Client: What is the target, and where does the binder sit?

Consultant: It is 5-formyltetrahydrofolate cyclo-ligase from Bacillaceae. The site is a partly hydrophobic surface bordered by acidic residues.

Client: The target sequence is: MLEKKQLRKWTQQKLQQMSEEEREQYAAIITAKVQKLSSWIKADTIALTISRQTEVHTHSLLELGWQQNKAIVVPKTDQKNKTMIFYKIDSFSDLEETYYNLLEPMPSRCQLINTIDIDFVIVPGLAYDEQGYRLGFGGGYYDRFLSTYYGETCSIAFEIQIRNDIPKESFDIPVQKIVTEKRVIQCLA

The starting 65-residue minibinder is: MTITERLDKEFSDRLQRILENFRALLEAAGVEPKETIKRMRELFRILDKIKREFRKLLKKMEEAQ

Predicted starting complex, target first:
Amino acid sequence: MLEKKQLRKWTQQKLQQMSEEEREQYAAIITAKVQKLSSWIKADTIALTISRQTEVHTHSLLELGWQQNKAIVVPKTDQKNKTMIFYKIDSFSDLEETYYNLLEPMPSRCQLINTIDIDFVIVPGLAYDEQGYRLGFGGGYYDRFLSTYYGETCSIAFEIQIRNDIPKESFDIPVQKIVTEKRVIQCLA
Amino acid sequence: MTITERLDKEFSDRLQRILENFRALLEAAGVEPKETIKRMRELFRILDKIKREFRKLLKKMEEAQ
């Protein structure tokens, strides 16, 4: 089994090889599948991230959620405590660029939302297995969040991010579903 | 902040505390981590239904004003 560092590097290289046309086409297919999930349809409040770099683009999901009158919440990290706080955003103008070009909600403009009020979380990651275990970007934020979040979870990914060699620990919390351009994976957890 | 907004926020805070307390009870009783998560997910679903019913009550209170 590959070390986490090597697996991240390999997966990032594969993602960088995708054309922008492929990314756009597959993101549209993924968006169409996500909006048909019962988890999405039933949710009043959905947590999303603002996609970066080679991630599946989330812009359309945020816009779709707003069009459907859902509350869309986005995390702001507290790097000192390695925690996340979720804020409701009503448009992309509620975001500010922080260090390293991360887009985060402006706390002075946005309502803080308790995690009990979040019905569905789309969880980011770099690679996944079919059991729902993830390889993150190294910060551990979602690993800690998932240890105490009990609502419905899903990840979106390109099929090339699906692997069979994800390192896992007994305390890791897998996501419940993964949506790729090819399928919806119902994970065993 | 309106009365109903304050009540909604306070109710959500109390539900979050119920989740935390139940988690602690399961762990103190020696329940395995995998079973703990399963039970916490069940409780989360129950509390979500209660929260939705509470919000319907708050809406009726606003309409009666």
């Amino acid at each position: 089994m590959l070390e986490k560092k090597q697996l991240r590097k390999w997966t990032q290289q594969k993602l960088q090889q995708m054309s922008e046309e492929e990314r756009e086409q597959y993101a549209a297919i993924i968006t169409a599948k996500v909006q048909k999930l019962s988890s999405w349809i039933k949710a009043d409040t959905i947590a999303l991230t603002i996609s970066r770099q080679t991630e599946v683009h989330t812009h359309s999901l945020l816009e779709l959620g707003w069009q459907q009158n859902k509350a869309i919440v986005v995390p702001k990290t507290d790097q000192k405590n390695k925690t996340m706080i979720f804020y409701k955003i009503d448009s992309f103008s509620d975001l500010e660029e922080t260090y390293y070009n991360l887009l985060e909600p402006m706390p002075s403009r946005c309502q803080l939302i308790n995690t009990i009020d979040i019905d569905f979380v789309i969880v980011p990651g770099l690679a996944y297995d079919e059991q729902g275990y993830r390889l993150g970007f190294g910060g551990g934020y979602y690993d800690r969040f998932l240890s105490t979040y009990y609502g419905e979870t899903c990840s979106i990914a390109f099929e090339i991010q699906i692997r069979n060699d994800i390192p896992k620990e007994s305390f890791d919390i897998p996501v419940q579903k993964i949506v790729t351009e090819k399928r919806v994976i119902q994970c065993l957890a | 902040m309106t009365i109903t907004e304050r009540l909604d926020k306070e109710f959500s805070d109390r539900l979050q505390r119920i989740l935390e307390n139940f988690r602690a009870l399961l762990e103190a009783a020696g329940v395995e981590p995998k079973e703990t998560i399963k039970r916490m997910r069940e409780l989360f679903r129950i509390l979500d239904k209660i929260k939705r019913e509470f919000r319907k009550l708050l809406k009726k209170m606003e309409e009666a004003q």

How do they meet?

Consultant: Every structure and outcome here is computed, with no binder made or measured. Two binder helices cover the target's Ile116 and Tyr150. The first supplies hydrogen bonds, while the second adds packing and salt bridges to target Asp44, Asp117 and Asp119. This design is our initial template, the one that edits are made on.

Client: If Arg23Leu were the only difference, would binding remain the same?

Consultant: Yes, it is predicted to stay about the same, so we keep the template. In the first helix, Arg23 hydrogen-bonds to target Tyr150 and the Ser147 backbone. Leucine cannot, but new contacts from binder Ser12 and Gln16 may compensate.

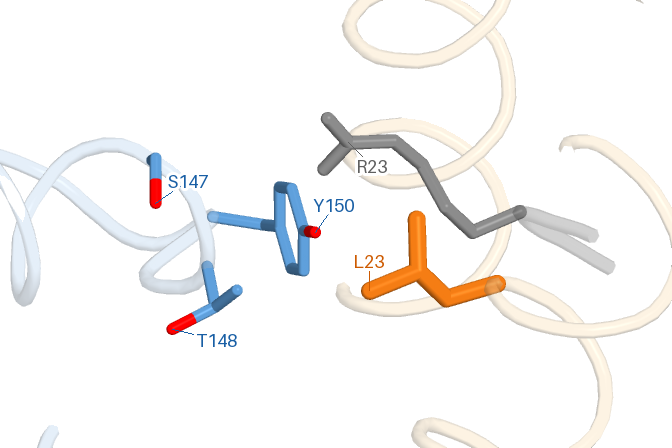
Arg23Leu near Ser147, Thr148 and Tyr150, with the old side chain gray, the new one orange and target residues blue. Each close-up shows one of several predicted models, with close polar atoms joined by dashes; the text follows the consensus of the predictions, so the two can differ.

Client: How do Leu15Met, Met40Lys and Lys51Leu together affect the favourability of binding?

Consultant: It drops sharply in the prediction, with no reliable placement of the binder. Leu15 only grazes the target, but Met40 rests on target Tyr150, and Lys51 bonds to target Asp117 and the Ile116 backbone. Adding charge to a packing position or removing it from a salt bridge could each be costly.

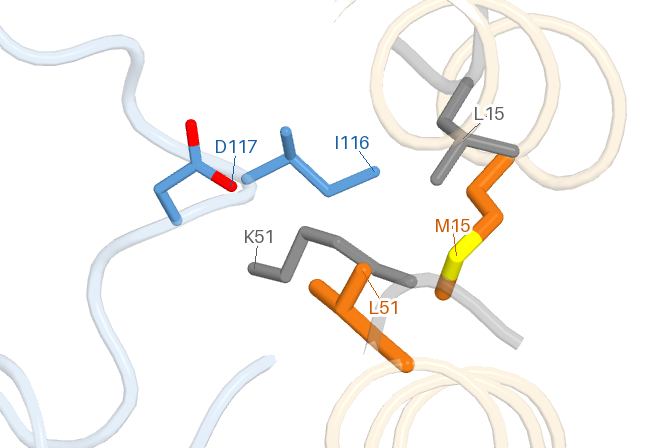
Lys51Leu and Leu15Met beside target Ile116 and Asp117.

Client: Should we expect Arg52Lys to improve the binder?

Consultant: No, expect no meaningful change, and the template stays. Arg52, in the second helix, forms salt bridges with target Asp44 and Asp119. The shorter lysine hardly reaches them, though its retained charge may be enough.

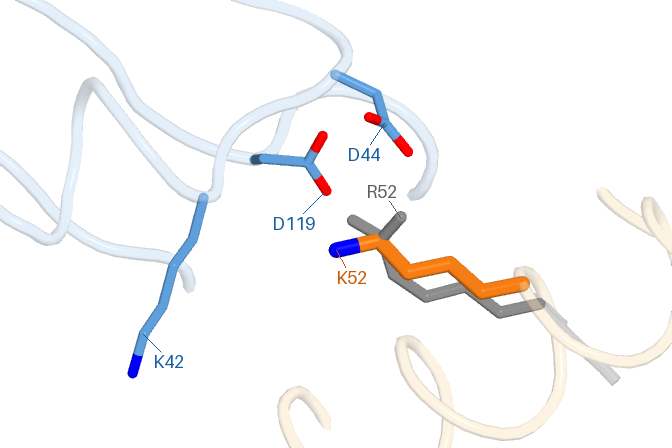
Arg52Lys near target Lys42, Asp44 and Asp119.

Client: Predict the consequence of Arg52Tyr for target engagement.

Consultant: Probably far weaker engagement, with no dependable bound structure. Since lysine is tolerated with little contact, the likely trouble is lost positive charge or a bulky ring beside the target's aspartates.

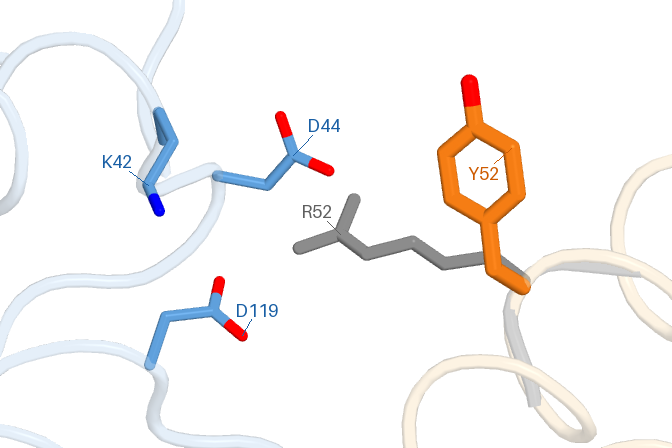
Arg52Tyr laid onto the template's pose, near target Lys42, Asp44 and Asp119.

Client: Is the mutant with Gln16Trp, Met40Glu, Phe44Ser and Asp48Glu tighter or looser?

Consultant: Much looser by prediction, and it finds no convincing position. The edits remove Gln16's hydrogen-bonding amide and the hydrophobic groups of Met40 and Phe44, while keeping an acid near target Asp119. Phe44 spans target Ile116, Tyr150 and Gly151, which serine is too small to do, but no single edit can be blamed.

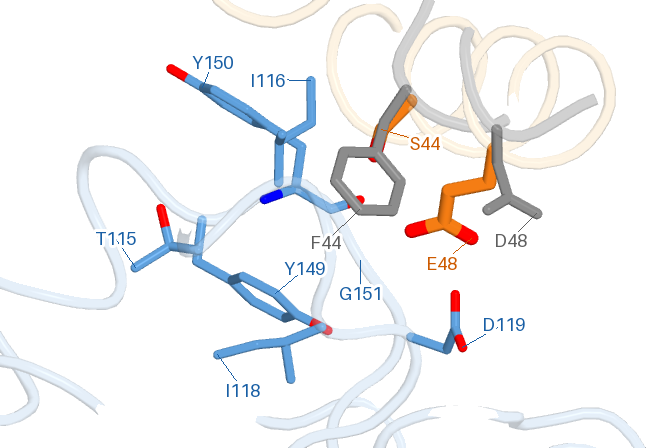
Phe44Ser and Asp48Glu near target Ile116, Asp119, Tyr150 and Gly151.

Client: Can Asp13Gln, Arg41Phe, Phe44Tyr and Arg52Lys together out-bind the template?

Consultant: No, the mutant is predicted to fall short. Position 13 loses its hydrogen bond to target Asn114, and position 52 its salt bridges. Both new rings lie against target Tyr150, but Tyr44 loses phenylalanine's contact with target Ile116. Arg52Lys alone is neutral, so suspicion falls on the others.

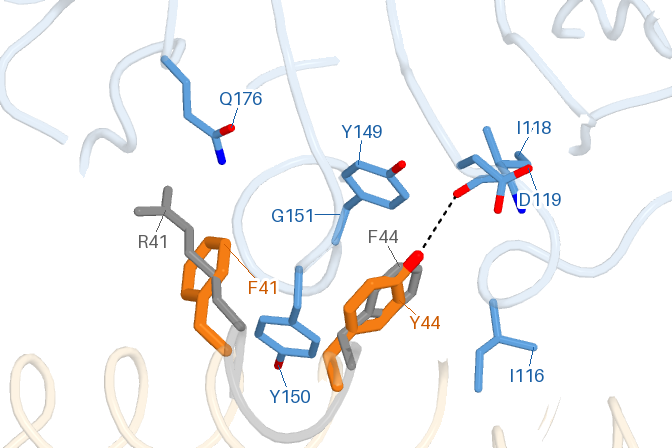
Phe44Tyr and Arg41Phe near target Ile116, Tyr150 and Gly151.

Client: With only Arg41Trp changed, would binding hold steady?

Consultant: No, it is expected to decrease. Tryptophan keeps arginine's packing on target Tyr150 and adds target Gln176, but binder Gln16 loses its hydrogen bonds to target Thr115 and Ile116. The large ring may shift the binder, trading one contact for others.

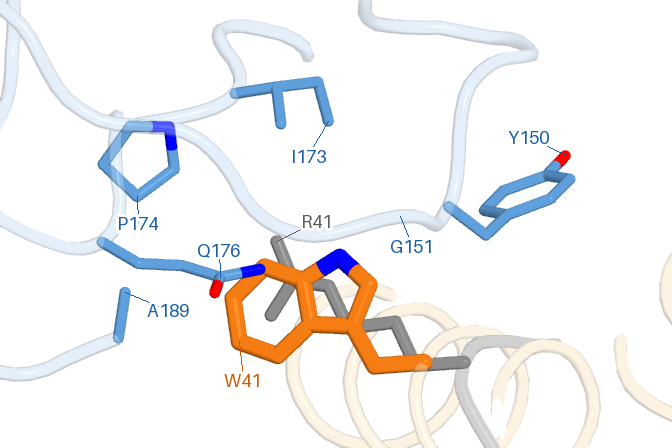
Arg41Trp near target Tyr150 and Gln176.

Client: What do Leu19Val, Ile37Gln, Arg41Gln and Lys51Tyr do to the energetics of binding?

Consultant: The computed binding becomes far less favourable. Both glutamines sit against target Tyr150, but valine no longer reaches target Ile116 as leucine does. Tyr51 swaps the salt bridge with target Asp117 for a hydrogen bond and packing, and loses the Ile116 backbone bond. Reduced positive charge may contribute.

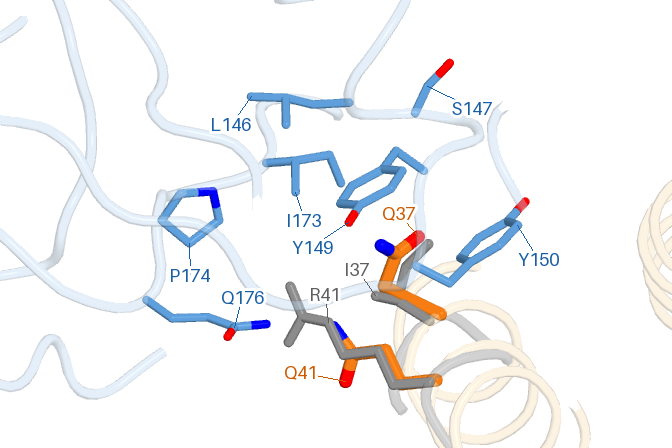
Ile37Gln and Arg41Gln near target Ser147, Tyr150 and Ile173.

Client: If we introduce Lys51Trp, should the binder improve?

Consultant: No, expect a steep decline, with no trustworthy bound arrangement. This isolates position 51, and suggests that a large neutral ring cannot replace the flexible amine serving target Asp117 and the Ile116 backbone.

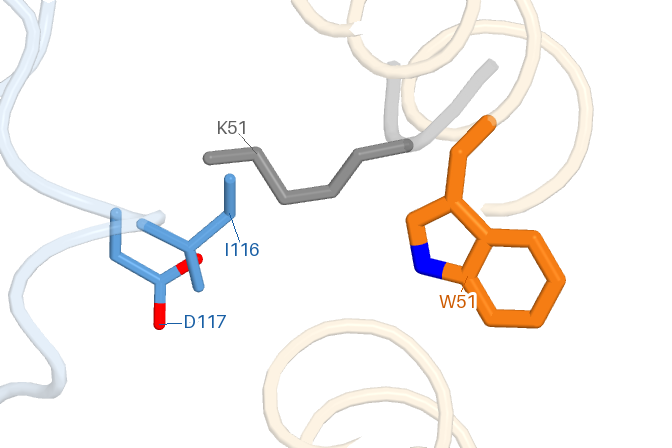
Lys51Trp laid onto the template's pose, beside target Ile116 and Asp117.

Client: What would Ile37Arg mean for engagement?

Consultant: Probably stronger engagement, and this mutant becomes the template. Ile37, early in the second helix, only brushes the target. Arginine reaches the backbone of target Leu146 and Tyr149 and packs against Ile173. Its length and hydrogen-bond donors seem well suited to exposed backbone carbonyls.

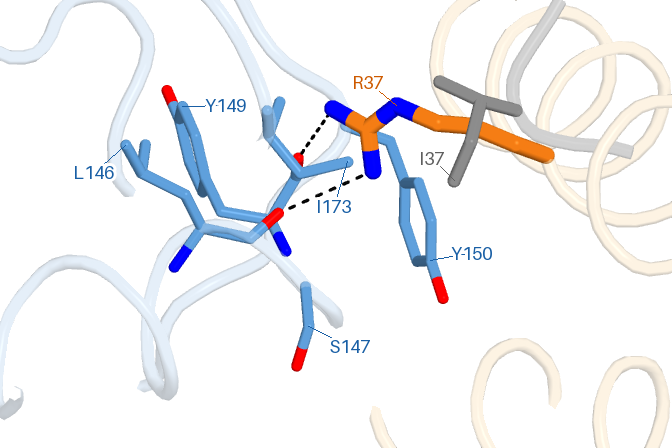
Ile37Arg near target Leu146, Tyr149 and Ile173.

Client: Do Gln16Glu, Asn21Asp, Arg45Lys and Asp48Ser make a tighter or looser binder?

Consultant: Tighter, as modelled, so all four enter the template. Glu16 keeps glutamine's contacts and adds a hydrogen bond to target Asn114. Ser48 removes a negative charge near target Asp119, plausibly easing repulsion. Positions 21 and 45 make no lasting target contact either way. The gain belongs to the group.

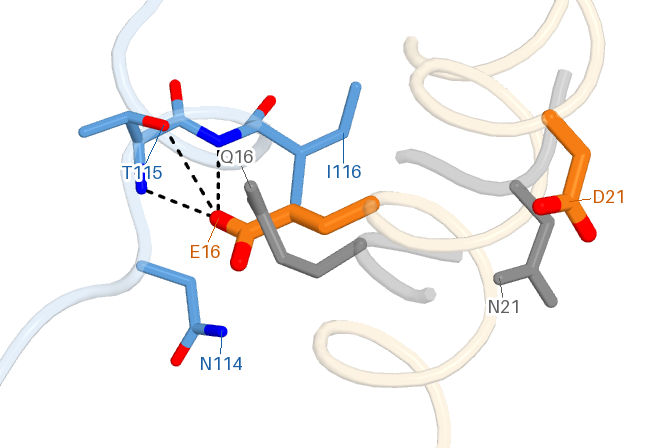
Gln16Glu and Asn21Asp, with target Asn114, Thr115 and Ile116.

Client: Can a mutant with Ser12Ala, Arg52Lys and Arg55Lys beat that template?

Consultant: Yes, it is predicted to, and all three carry forward. Ala12 still packs on target Asn114 but loses serine's bond to Asp117. Lys52 bridges both target Asp44 and Asp119, where arginine in that template reaches only Asp119. Lys55 gives up the salt bridge with target Asp117, and several hydrogen bonds to Asn114 vanish. The contacts do not readily explain the gain.

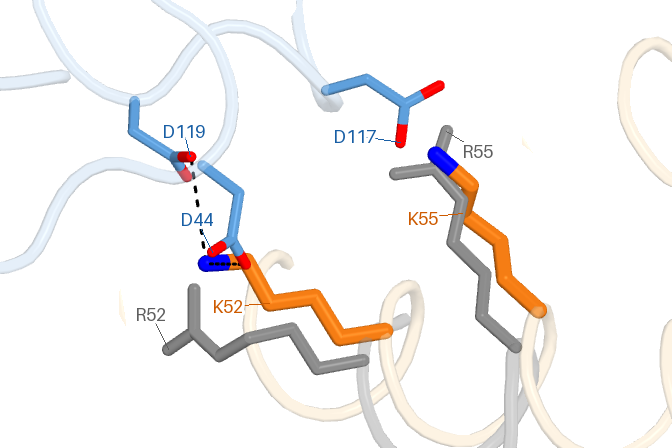
Arg52Lys and Arg55Lys near target Asp44, Asp117 and Asp119.

Client: Would binding be unchanged by Arg37Glu, Lys51Ala and Lys55Glu?

Consultant: No, predicted binding falls steeply. Glu37 cannot donate arginine's hydrogen bonds to the target backbone. Ala51 loses the salt bridge to target Asp117, and Glu55 puts a like charge beside that aspartate. Attraction there appears to turn into repulsion.

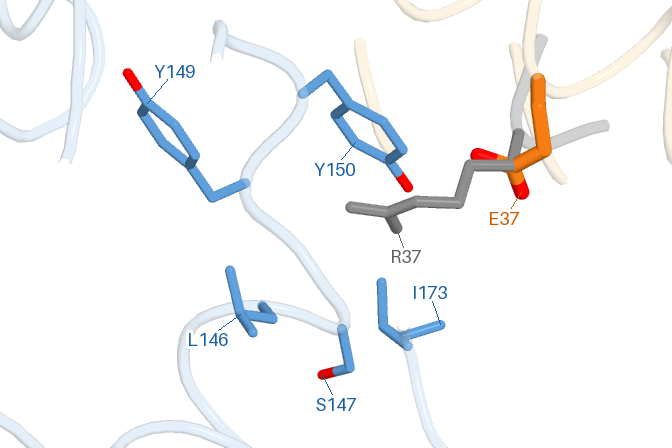
Arg37Glu near target Leu146, Tyr149, Tyr150 and Ile173.

Client: How does Met40Phe affect the favourability of binding?

Consultant: It goes down in the model. Both side chains pack on target Tyr150, and the first helix even gains contacts, so the cause is unclear. Flexible methionine may simply fit better than a rigid ring.

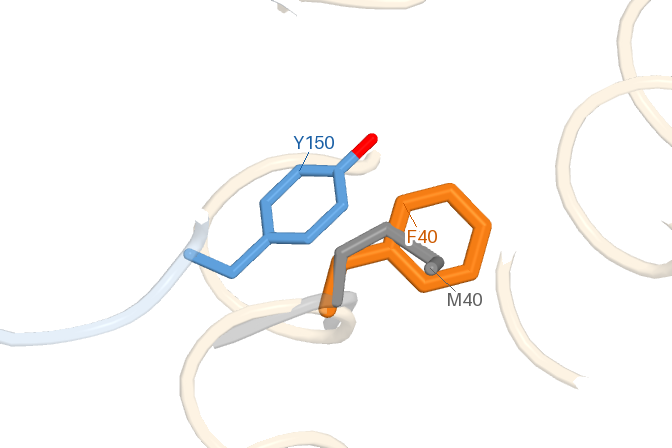
Met40Phe beside target Tyr150.

Client: Should we expect improvement from Arg37Ala, Arg41Val, Phe44Gln and Ser48Met?

Consultant: No, expect a large decline. Ala37 loses arginine's contacts, and Val41 scarcely reaches target Tyr150. Gln44 bonds to that residue's backbone but covers less of the target than phenylalanine. Met48's new packing on target Ile116 and Asp119 apparently cannot compensate.

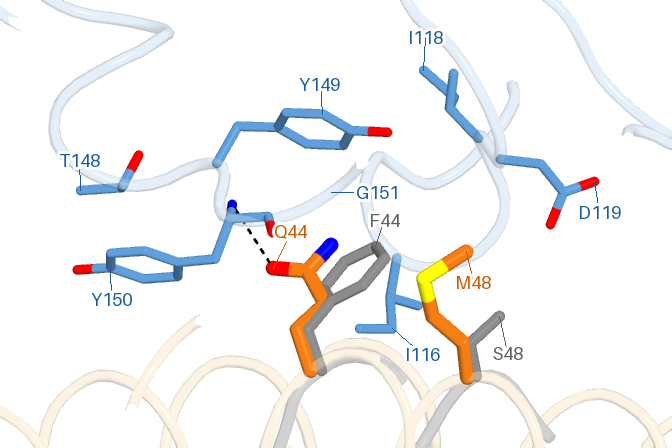
Phe44Gln and Ser48Met near target Ile116, Asp119 and Tyr150.

Client: Predict the effect of Ala12Ser, Glu16Gln, Arg23Glu and Arg37Met on engagement.

Consultant: Probably much weaker engagement. Ser12 gains a hydrogen bond to target Asn114, but Gln16 loses the one to Thr115. Glu23 keeps the bond to target Tyr150 but not to the Ser147 backbone. Met37 preserves packing on target Tyr150 and Ile173 without arginine's backbone bonds, hinting that reach alone is insufficient, though it is not tested separately.

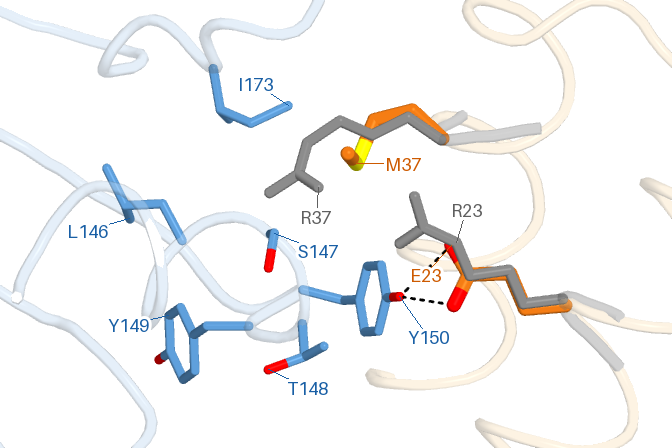
Arg37Met and Arg23Glu near target Leu146, Ser147, Tyr149 and Tyr150.

Client: Which design is best overall?

Consultant: The template carrying Ser12Ala, Gln16Glu, Asn21Asp, Ile37Arg, Arg45Lys, Asp48Ser, Arg52Lys and Arg55Lys. It is predicted to bind far better than the start, with a confidently modelled interface. Its sequence is: MTITERLDKEFADRLERILEDFRALLEAAGVEPKETRKRMRELFKILSKIKKEFKKLLKKMEEAQ

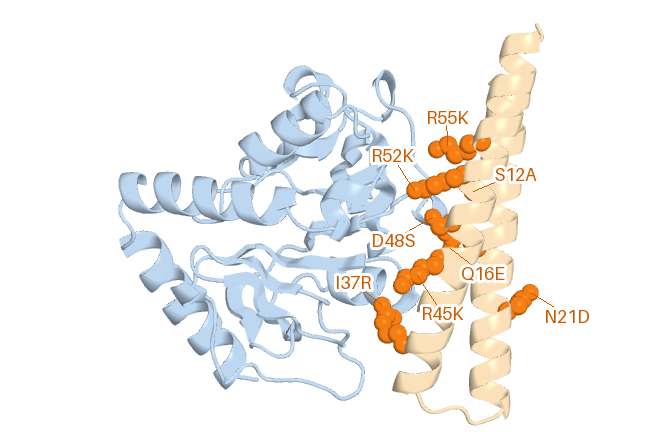
The final complex, with the target pale blue, the binder pale orange and side chains that differ from the start as orange spheres.

Client: What does this target want from a binder?

Consultant: The predictions favor Phe44 spanning the target's Ile116 and Tyr150, with flexible Met40 and Arg41 against that tyrosine. They favor arginine at binder position 37 to bond with the target backbone, the only edit that helps on its own. The target's aspartates suit lysine at 51 and lysine or arginine at 52. Less certainly, they favor a hydrogen-bonding side chain at 16 and a small neutral one at 48, while 23 tolerates leucine.

They argue against aromatic replacements at 40, 41, 51 and 52 and, from combined edits, against shrinking Phe44 or placing acids beside target Asp117 and Asp119.